Mutations in a nanobody directed against a ThiS family protein

The target was a ThiS family protein from Pelotomaculum: MGSEPASPITVKFKSYVTPSEHVEGFESGKEFPLKLRAAITLEELVQQLFSKNRNHIGFKVVNGKVVKDKVLSDGDLIEIYRLMGGG

The starting nanobody, numbered sequentially like the target, was: QVQLVESGGGLVQAGGSLRLSCAASGYTSSIIYYGWFRQAPGKEREGVAAMRAGDGRTLYADSVKGRFTISRDKGKNTVYLQMDSLKPEDTATYYCAAISRDDGGEPTDHWGQGTQVTVSS

In silico complex, binder last:
């Protein structure tokens, strides 16, 4: 550990929207641990994982609370819920 | 397939209450969660509340937490949104949605027609 470097964090990630980017360990609707850099925000994570299909996301949820954004912390439970228009 | 029909919208004064209903029919056993969404003119659609079908866990947007309550009857075919302490900024078209999933398949979303809620000052 360097004198100032923030430690990586591990979140619990579950998504009903399949990331447009490759995500090791992902299965639709299954919670899995995801290692992230310190201080990453939910919006930064979404941009990294869903770069081509962000419009499929209906709810972004952290620790049971629907949010627009949040600086993510170690142990956060992140759930991505689907929204798509039309039948 | 799943069909959703909303009702209960209308005009109400600020501070008032409304209860929206969403009757689900068809292949409802595949539903994994219900949601209420809203969209005001010129604004993006936003999630308001959701309920997981399996365990009934509820989720709320910060802007409505403590004022709105999502619930479901014991038959599990009707989902409600009780809206209390309404504010003019709650004015929007409200949509019921359900997300379904067959074993091994991708989730599919289903939407109602929308019901208008107008809150006057």

All structures and binding effects described here were computed rather than measured.

The first mutant, combining Gly35→Asp in CDR1 with Arg52→Val in CDR2, was predicted to come out far ahead of the starting design. Asp35 reached target Met84, where glycine had made no stable contact. Arg52 had formed a salt bridge with target Glu79 while lying near the like-charged Lys14, whereas valine only grazed target Tyr81. The binder's Arg57 gained a hydrogen bond to that tyrosine, and its framework residues Phe37 and Arg45 met target Gly85. Although neither mutation could be credited alone, the pair became the template, the design on which further mutations were made.

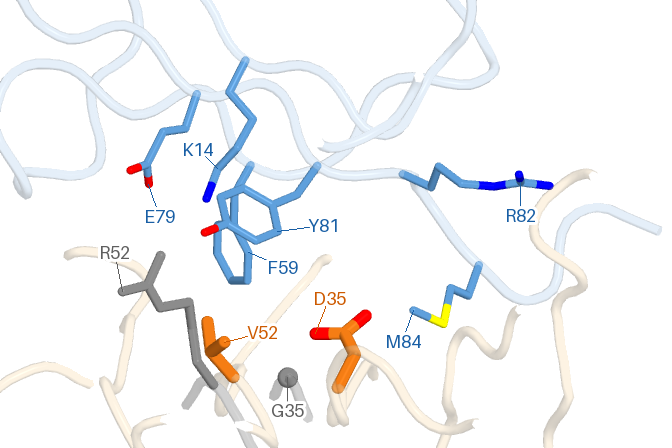
Gly35→Asp and Arg52→Val near target Lys14, Glu79, Tyr81 and Met84, with old side chains gray, new ones orange and target residues blue. Each close-up shows one of several predicted models, with close polar atoms joined by dashes; the text counts only contacts that most of the models share.

The binder bearing Arg57→His and Leu59→Phe, both in CDR2, was predicted to bind worse than the template. Arg57, though near target Lys14, had paired with Glu79 and hydrogen-bonded to Tyr81; the shorter, mostly neutral histidine held no contact. Phenylalanine kept leucine's contacts with target Val61 and Tyr81 and added Val66, so the lost arginine seemed the likelier cause.

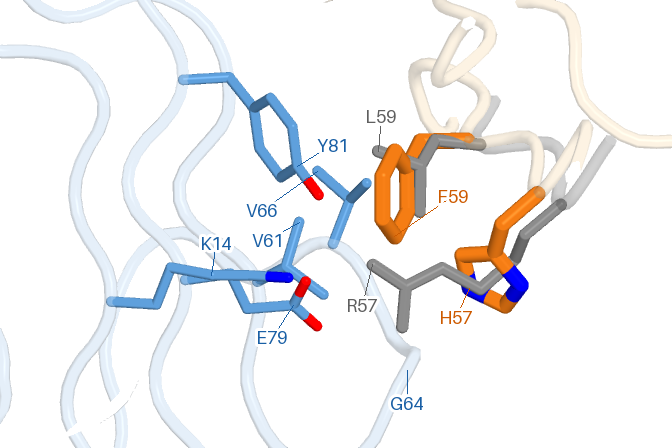
Arg57→His and Leu59→Phe beside target Val61, Val66, Glu79 and Tyr81.

Judged against the template, the Leu59→Ile mutant had a looser computed hold. Isoleucine retained target Tyr81 but exchanged Val61 for the target's Phe59. Since the two side chains are equally large, branching nearer the backbone probably suited this hydrophobic patch less well.

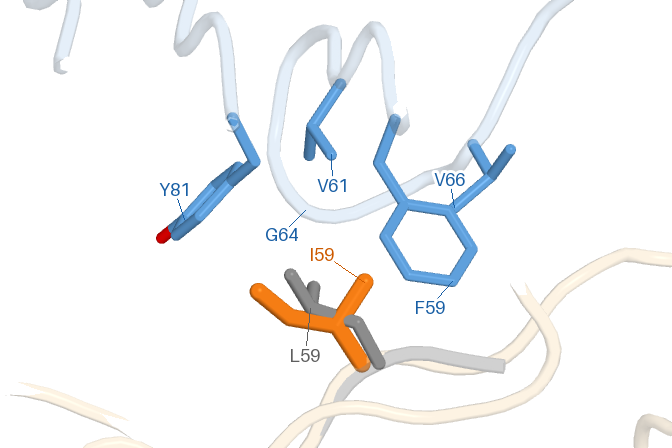
Leu59→Ile beside target Phe59, Val61 and Tyr81.

Following Ile32→Met and Tyr33→Ser in CDR1, the binder was expected to bind far less tightly. Ile32 had rested against target Tyr16, while Tyr33 had contacted target Tyr16, Tyr81 and Met84 and hydrogen-bonded to the Arg82 backbone. The mutant could not be placed reliably, plausibly because serine cannot span those residues, though methionine may have contributed.

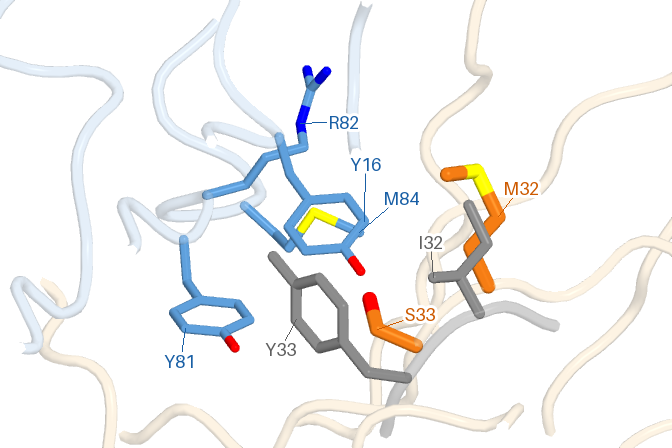
Ile32→Met and Tyr33→Ser near target Tyr16, Tyr81, Arg82 and Met84.

When Tyr33→Gly was joined with Ile99→Arg in CDR3, predicted affinity fell sharply, and no dependable complex emerged. Glycine removed the aromatic ring altogether. Ile99 had lain against target Arg82 and Met84, so arginine there would bring one positive charge toward another. Either mutation could have been responsible.

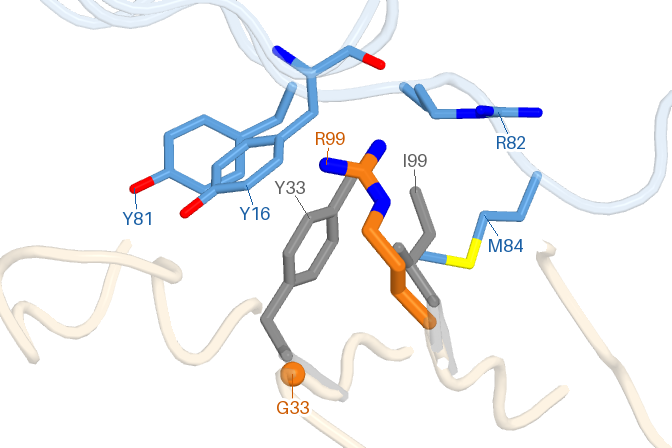
Tyr33→Gly and Ile99→Arg laid onto the template's pose, near target Tyr16, Tyr81, Arg82 and Met84.

In silico, Pro107→Gln in CDR3 greatly lowered affinity and left the binding orientation uncertain. Proline had only brushed target Ser28 and Arg82, so its contacts did not explain the loss. A polar side chain may have been unsuited to this part of the loop.

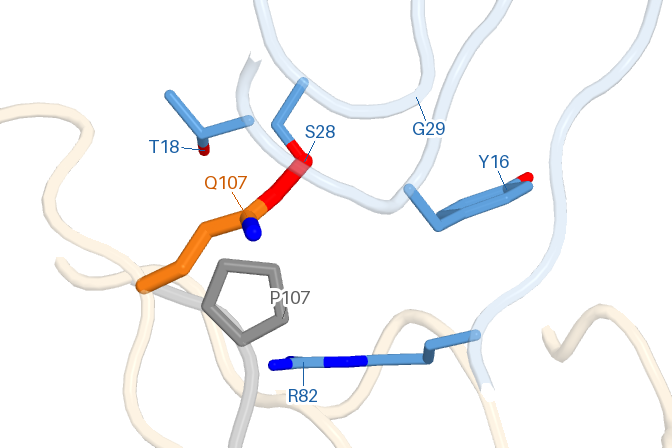
Pro107→Gln near target Ser28 and Arg82.

The Ile99→Val mutant was predicted to come out about level with the template. Valine preserved the contacts with target Arg82 and Met84, suggesting that isoleucine's extra carbon contributed little. The template was retained.

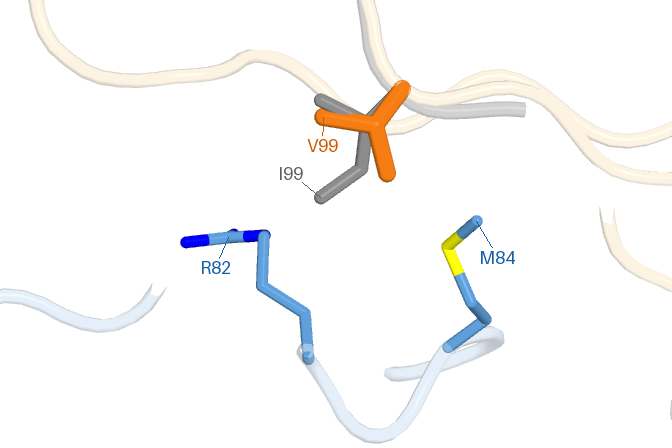
Ile99→Val beside target Arg82 and Met84.

The binder carrying Glu106→Lys in CDR3 adhered far worse than the template in the prediction, with no trustworthy placement. Glutamate had made only marginal contact with target Thr18, too little to account for this. Reversing the charge may have disfavored a loop that approached target Arg82.

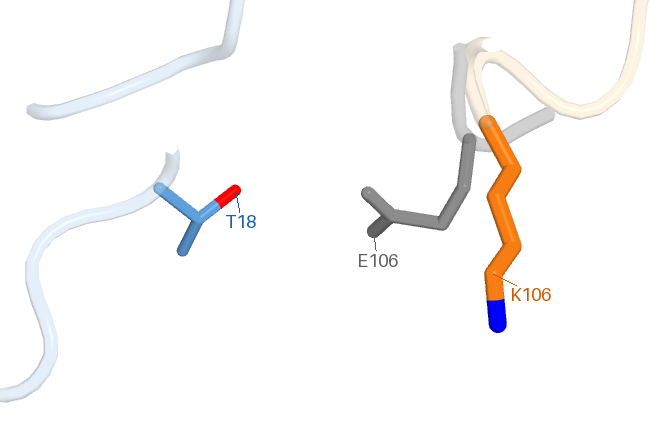
Glu106→Lys laid onto the template's pose, near target Thr18.

With Tyr33→Ala and Asp109→Tyr, the modelled hold on the target was much looser. Asp109, in CDR3, had formed a salt bridge with target Arg82 and touched Met84. Tyrosine could not supply that charge, nor could alanine replace the ring at position 33. No reliable structure resulted, and the two losses could not be separated.

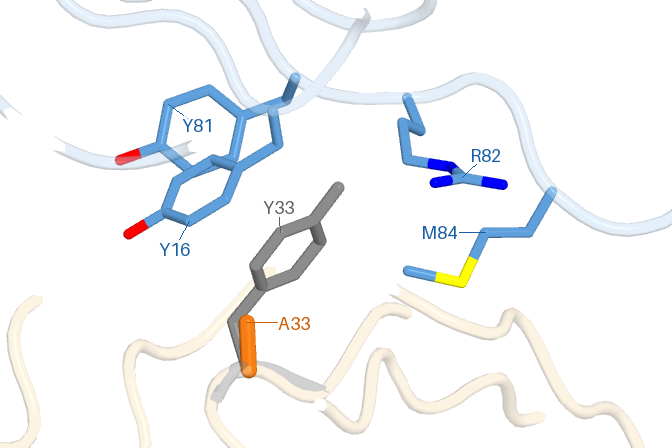
Tyr33→Ala, from the double mutant, laid onto the template's pose near target Tyr16, Tyr81, Arg82 and Met84.

After Asp109→Glu, the binder was expected to bind much more tightly. Glutamate kept the salt bridge with target Arg82 and the Met84 contact, and added a hydrogen bond to the Gly85 backbone. The binder's Arg45 also gained a hydrogen bond to the backbone of target Leu83, while its Arg101 lost one to Ser28. One more methylene apparently let the acid engage the target's C-terminal tail without giving up its charge partner. This mutant became the template.

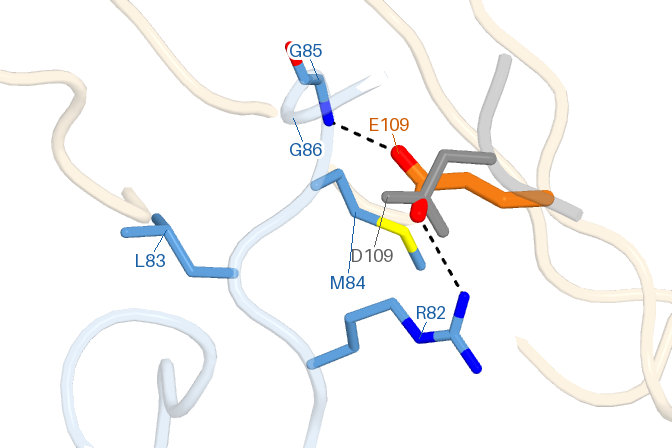
Asp109→Glu beside target Arg82, Leu83, Met84 and Gly85.

The binder was next modified through Arg57→Phe and Leu59→Ile, and its computed affinity dropped steeply, leaving no credible complex. Phenylalanine could reproduce neither the salt bridge to target Glu79 nor the hydrogen bond to Tyr81. Leu59 had by now contacted target Val61, Val66 and Tyr81, and isoleucine had already been unfavorable alone, so both mutations probably contributed.

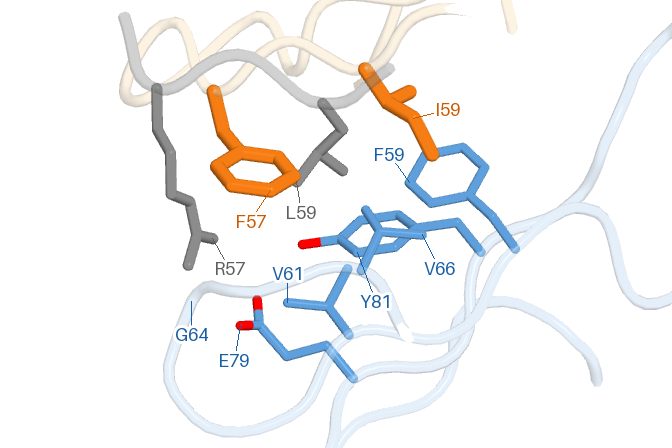
Arg57→Phe and Leu59→Ile near target Val61, Val66, Glu79 and Tyr81.

In the calculations, Leu59→Met with Ala97→Thr in CDR3 reduced affinity severely. Ala97 had sat against target Met84, where a larger, more polar threonine might not fit, and flexible methionine might fill leucine's patch less snugly. The mutant's position was too uncertain to decide between these explanations.

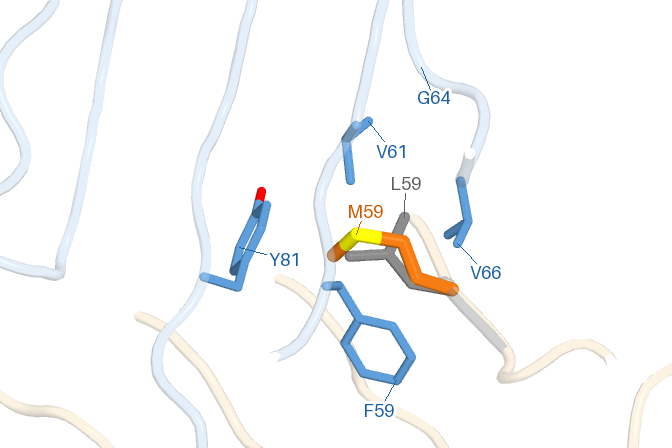
Leu59→Met, from the double mutant, laid onto the template's pose near target Val61, Val66 and Tyr81.

A mutant combining Tyr33→Phe and Glu109→Asn was predicted to fall far behind the template and gave no settled pose. Phenylalanine retained the ring but lacked the hydroxyl that presumably bonded to the backbone of target Arg82. Neutral asparagine could not form a salt bridge with the same arginine, so both mutations removed likely polar links to one residue.

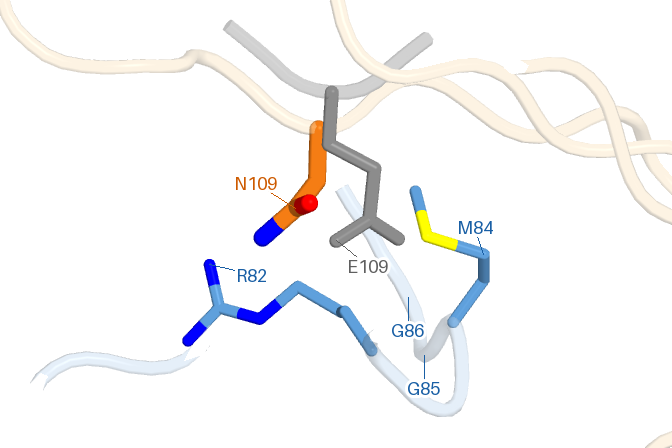
Glu109→Asn, from the double mutant, near target Arg82, Met84 and Gly85.

The binder bearing Tyr33→Gln alone was modelled as binding far worse than the template, again without a reliable placement. Glutamine can form hydrogen bonds but has no broad ring to lay against target Tyr16, Tyr81 and Met84. This single mutation isolated the importance of Tyr33, which the double mutants had only suggested.

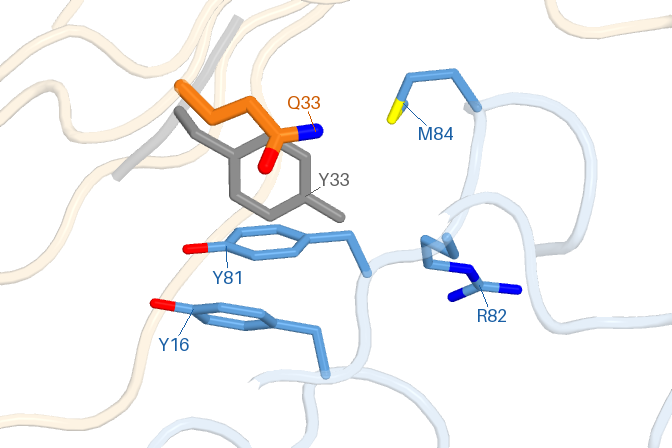
Tyr33→Gln near target Tyr16, Tyr81, Arg82 and Met84.

Relative to the template, the mutant with Ile99→Leu and Pro107→Leu had a firmer predicted hold. Leu99 kept target Arg82 and Met84 and additionally reached Tyr16. Leu107 lay against target Ser28, as proline had in this template, and the binder's Glu109 gained packing against target Arg82. Broader nonpolar contact was a plausible cause, though neither leucine was tried alone. Both were carried into the new template.

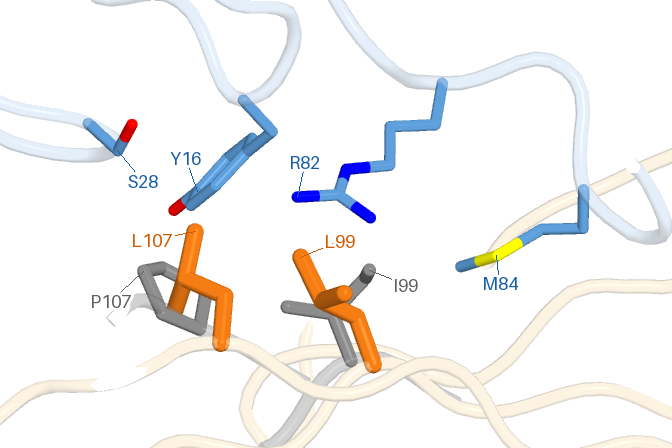
Ile99→Leu and Pro107→Leu beside target Tyr16, Ser28, Arg82 and Met84.

Following Leu59→Phe and Arg101→Lys in CDR3, the binder was expected to bind about as tightly as the template. Phenylalanine kept target Val61, Val66 and Tyr81 but lost the target's Phe59. Arg101 had regained a hydrogen bond to target Ser28, through the serine's backbone, whereas lysine scarcely reached it. The binder's Arg57 also lost its bond to target Tyr81. These contacts were apparently dispensable or compensated, and the template was unchanged.

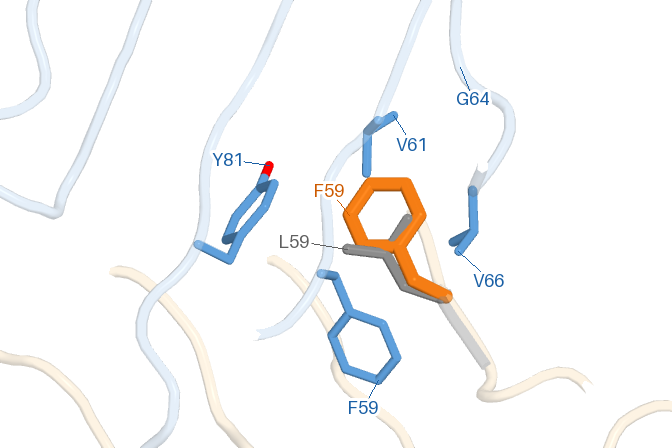
Leu59→Phe, from the double mutant, beside target Phe59, Val61, Val66 and Tyr81.

When Asp35→Gly and Arg57→Gly were introduced, predicted affinity fell heavily and the complex became ill defined. No side chain remained at position 35 to meet target Met84, or at 57 to engage target Glu79 and Tyr81. Two glycines may also have made the binding surface more flexible.

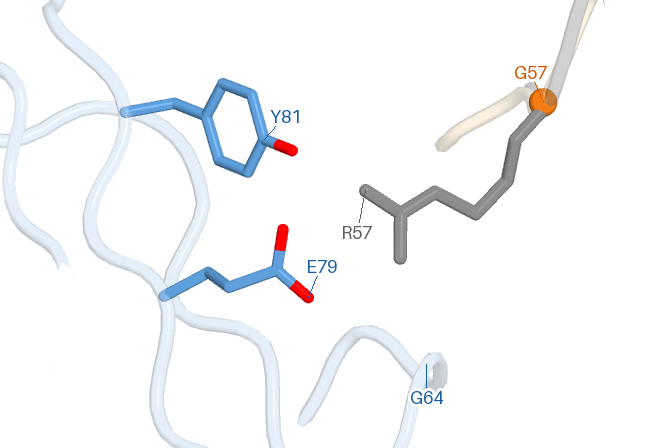
Arg57→Gly, from the double mutant, laid onto the template's pose near target Glu79 and Tyr81.

In silico, Leu59→Arg with Glu109→Pro lowered affinity greatly and yielded no convincing arrangement. Arginine brought a charge to the hydrophobic patch around target Val61 and Val66. Proline removed the acid that had paired with target Arg82, presumably along with the bond to Gly85, and would also constrain the loop.

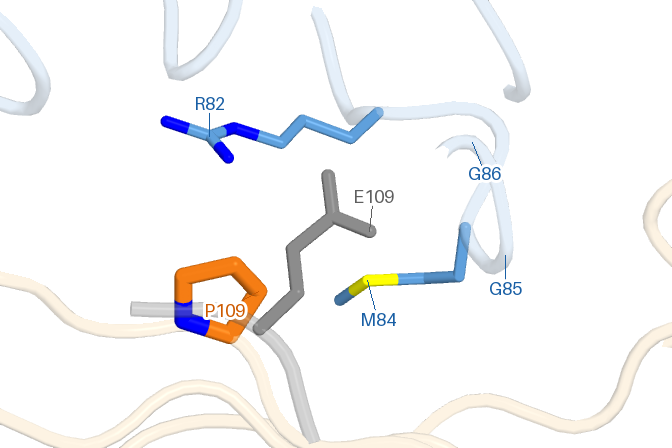
Glu109→Pro, from the double mutant, laid onto the template's pose near target Arg82, Met84 and Gly85.

The best design carried Gly35→Asp, Arg52→Val, Ile99→Leu, Pro107→Leu and Asp109→Glu. It was predicted to bind far better than the starting nanobody, through a confidently modelled interface, and its sequence was: QVQLVESGGGLVQAGGSLRLSCAASGYTSSIIYYDWFRQAPGKEREGVAAMVAGDGRTLYADSVKGRFTISRDKGKNTVYLQMDSLKPEDTATYYCAALSRDDGGELTEHWGQGTQVTVSS

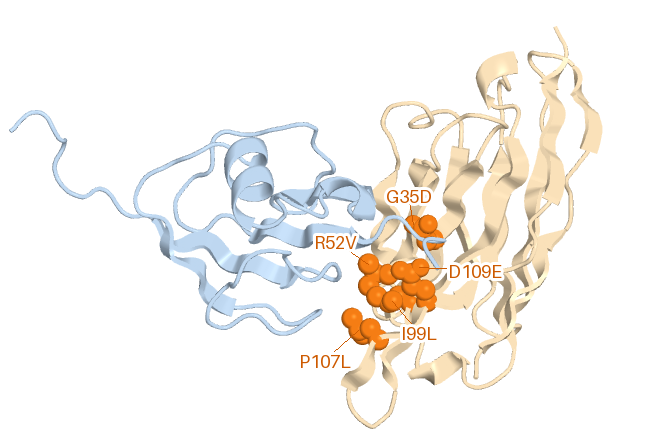
The final complex, with the target pale blue, the binder pale orange and side chains that differ from the start as orange spheres.

Overall, the predictions favored a binder that gripped the target from Tyr81 into its glycine-rich tail. The clearest preferences were tyrosine at binder position 33, offering both a ring and a hydrogen bond, and glutamate at 109, long enough to link target Arg82 and Gly85. Binder residues Asp35, Phe37, Ala97 and Leu99 surrounded target Met84, while Arg45 and Trp111 held the tail. On the CDR2 side, the favored arrangement had valine at 52, arginine at 57 facing target Glu79, and leucine, or possibly phenylalanine, at 59 against the target's valines. Nonpolar residues suited binder positions 99 and 107, although several of these preferences rested on paired mutations. The predictions argued against replacing Tyr33 or Arg57, removing the acid at 109, and placing isoleucine at 59, lysine at 106 or glutamine at 107.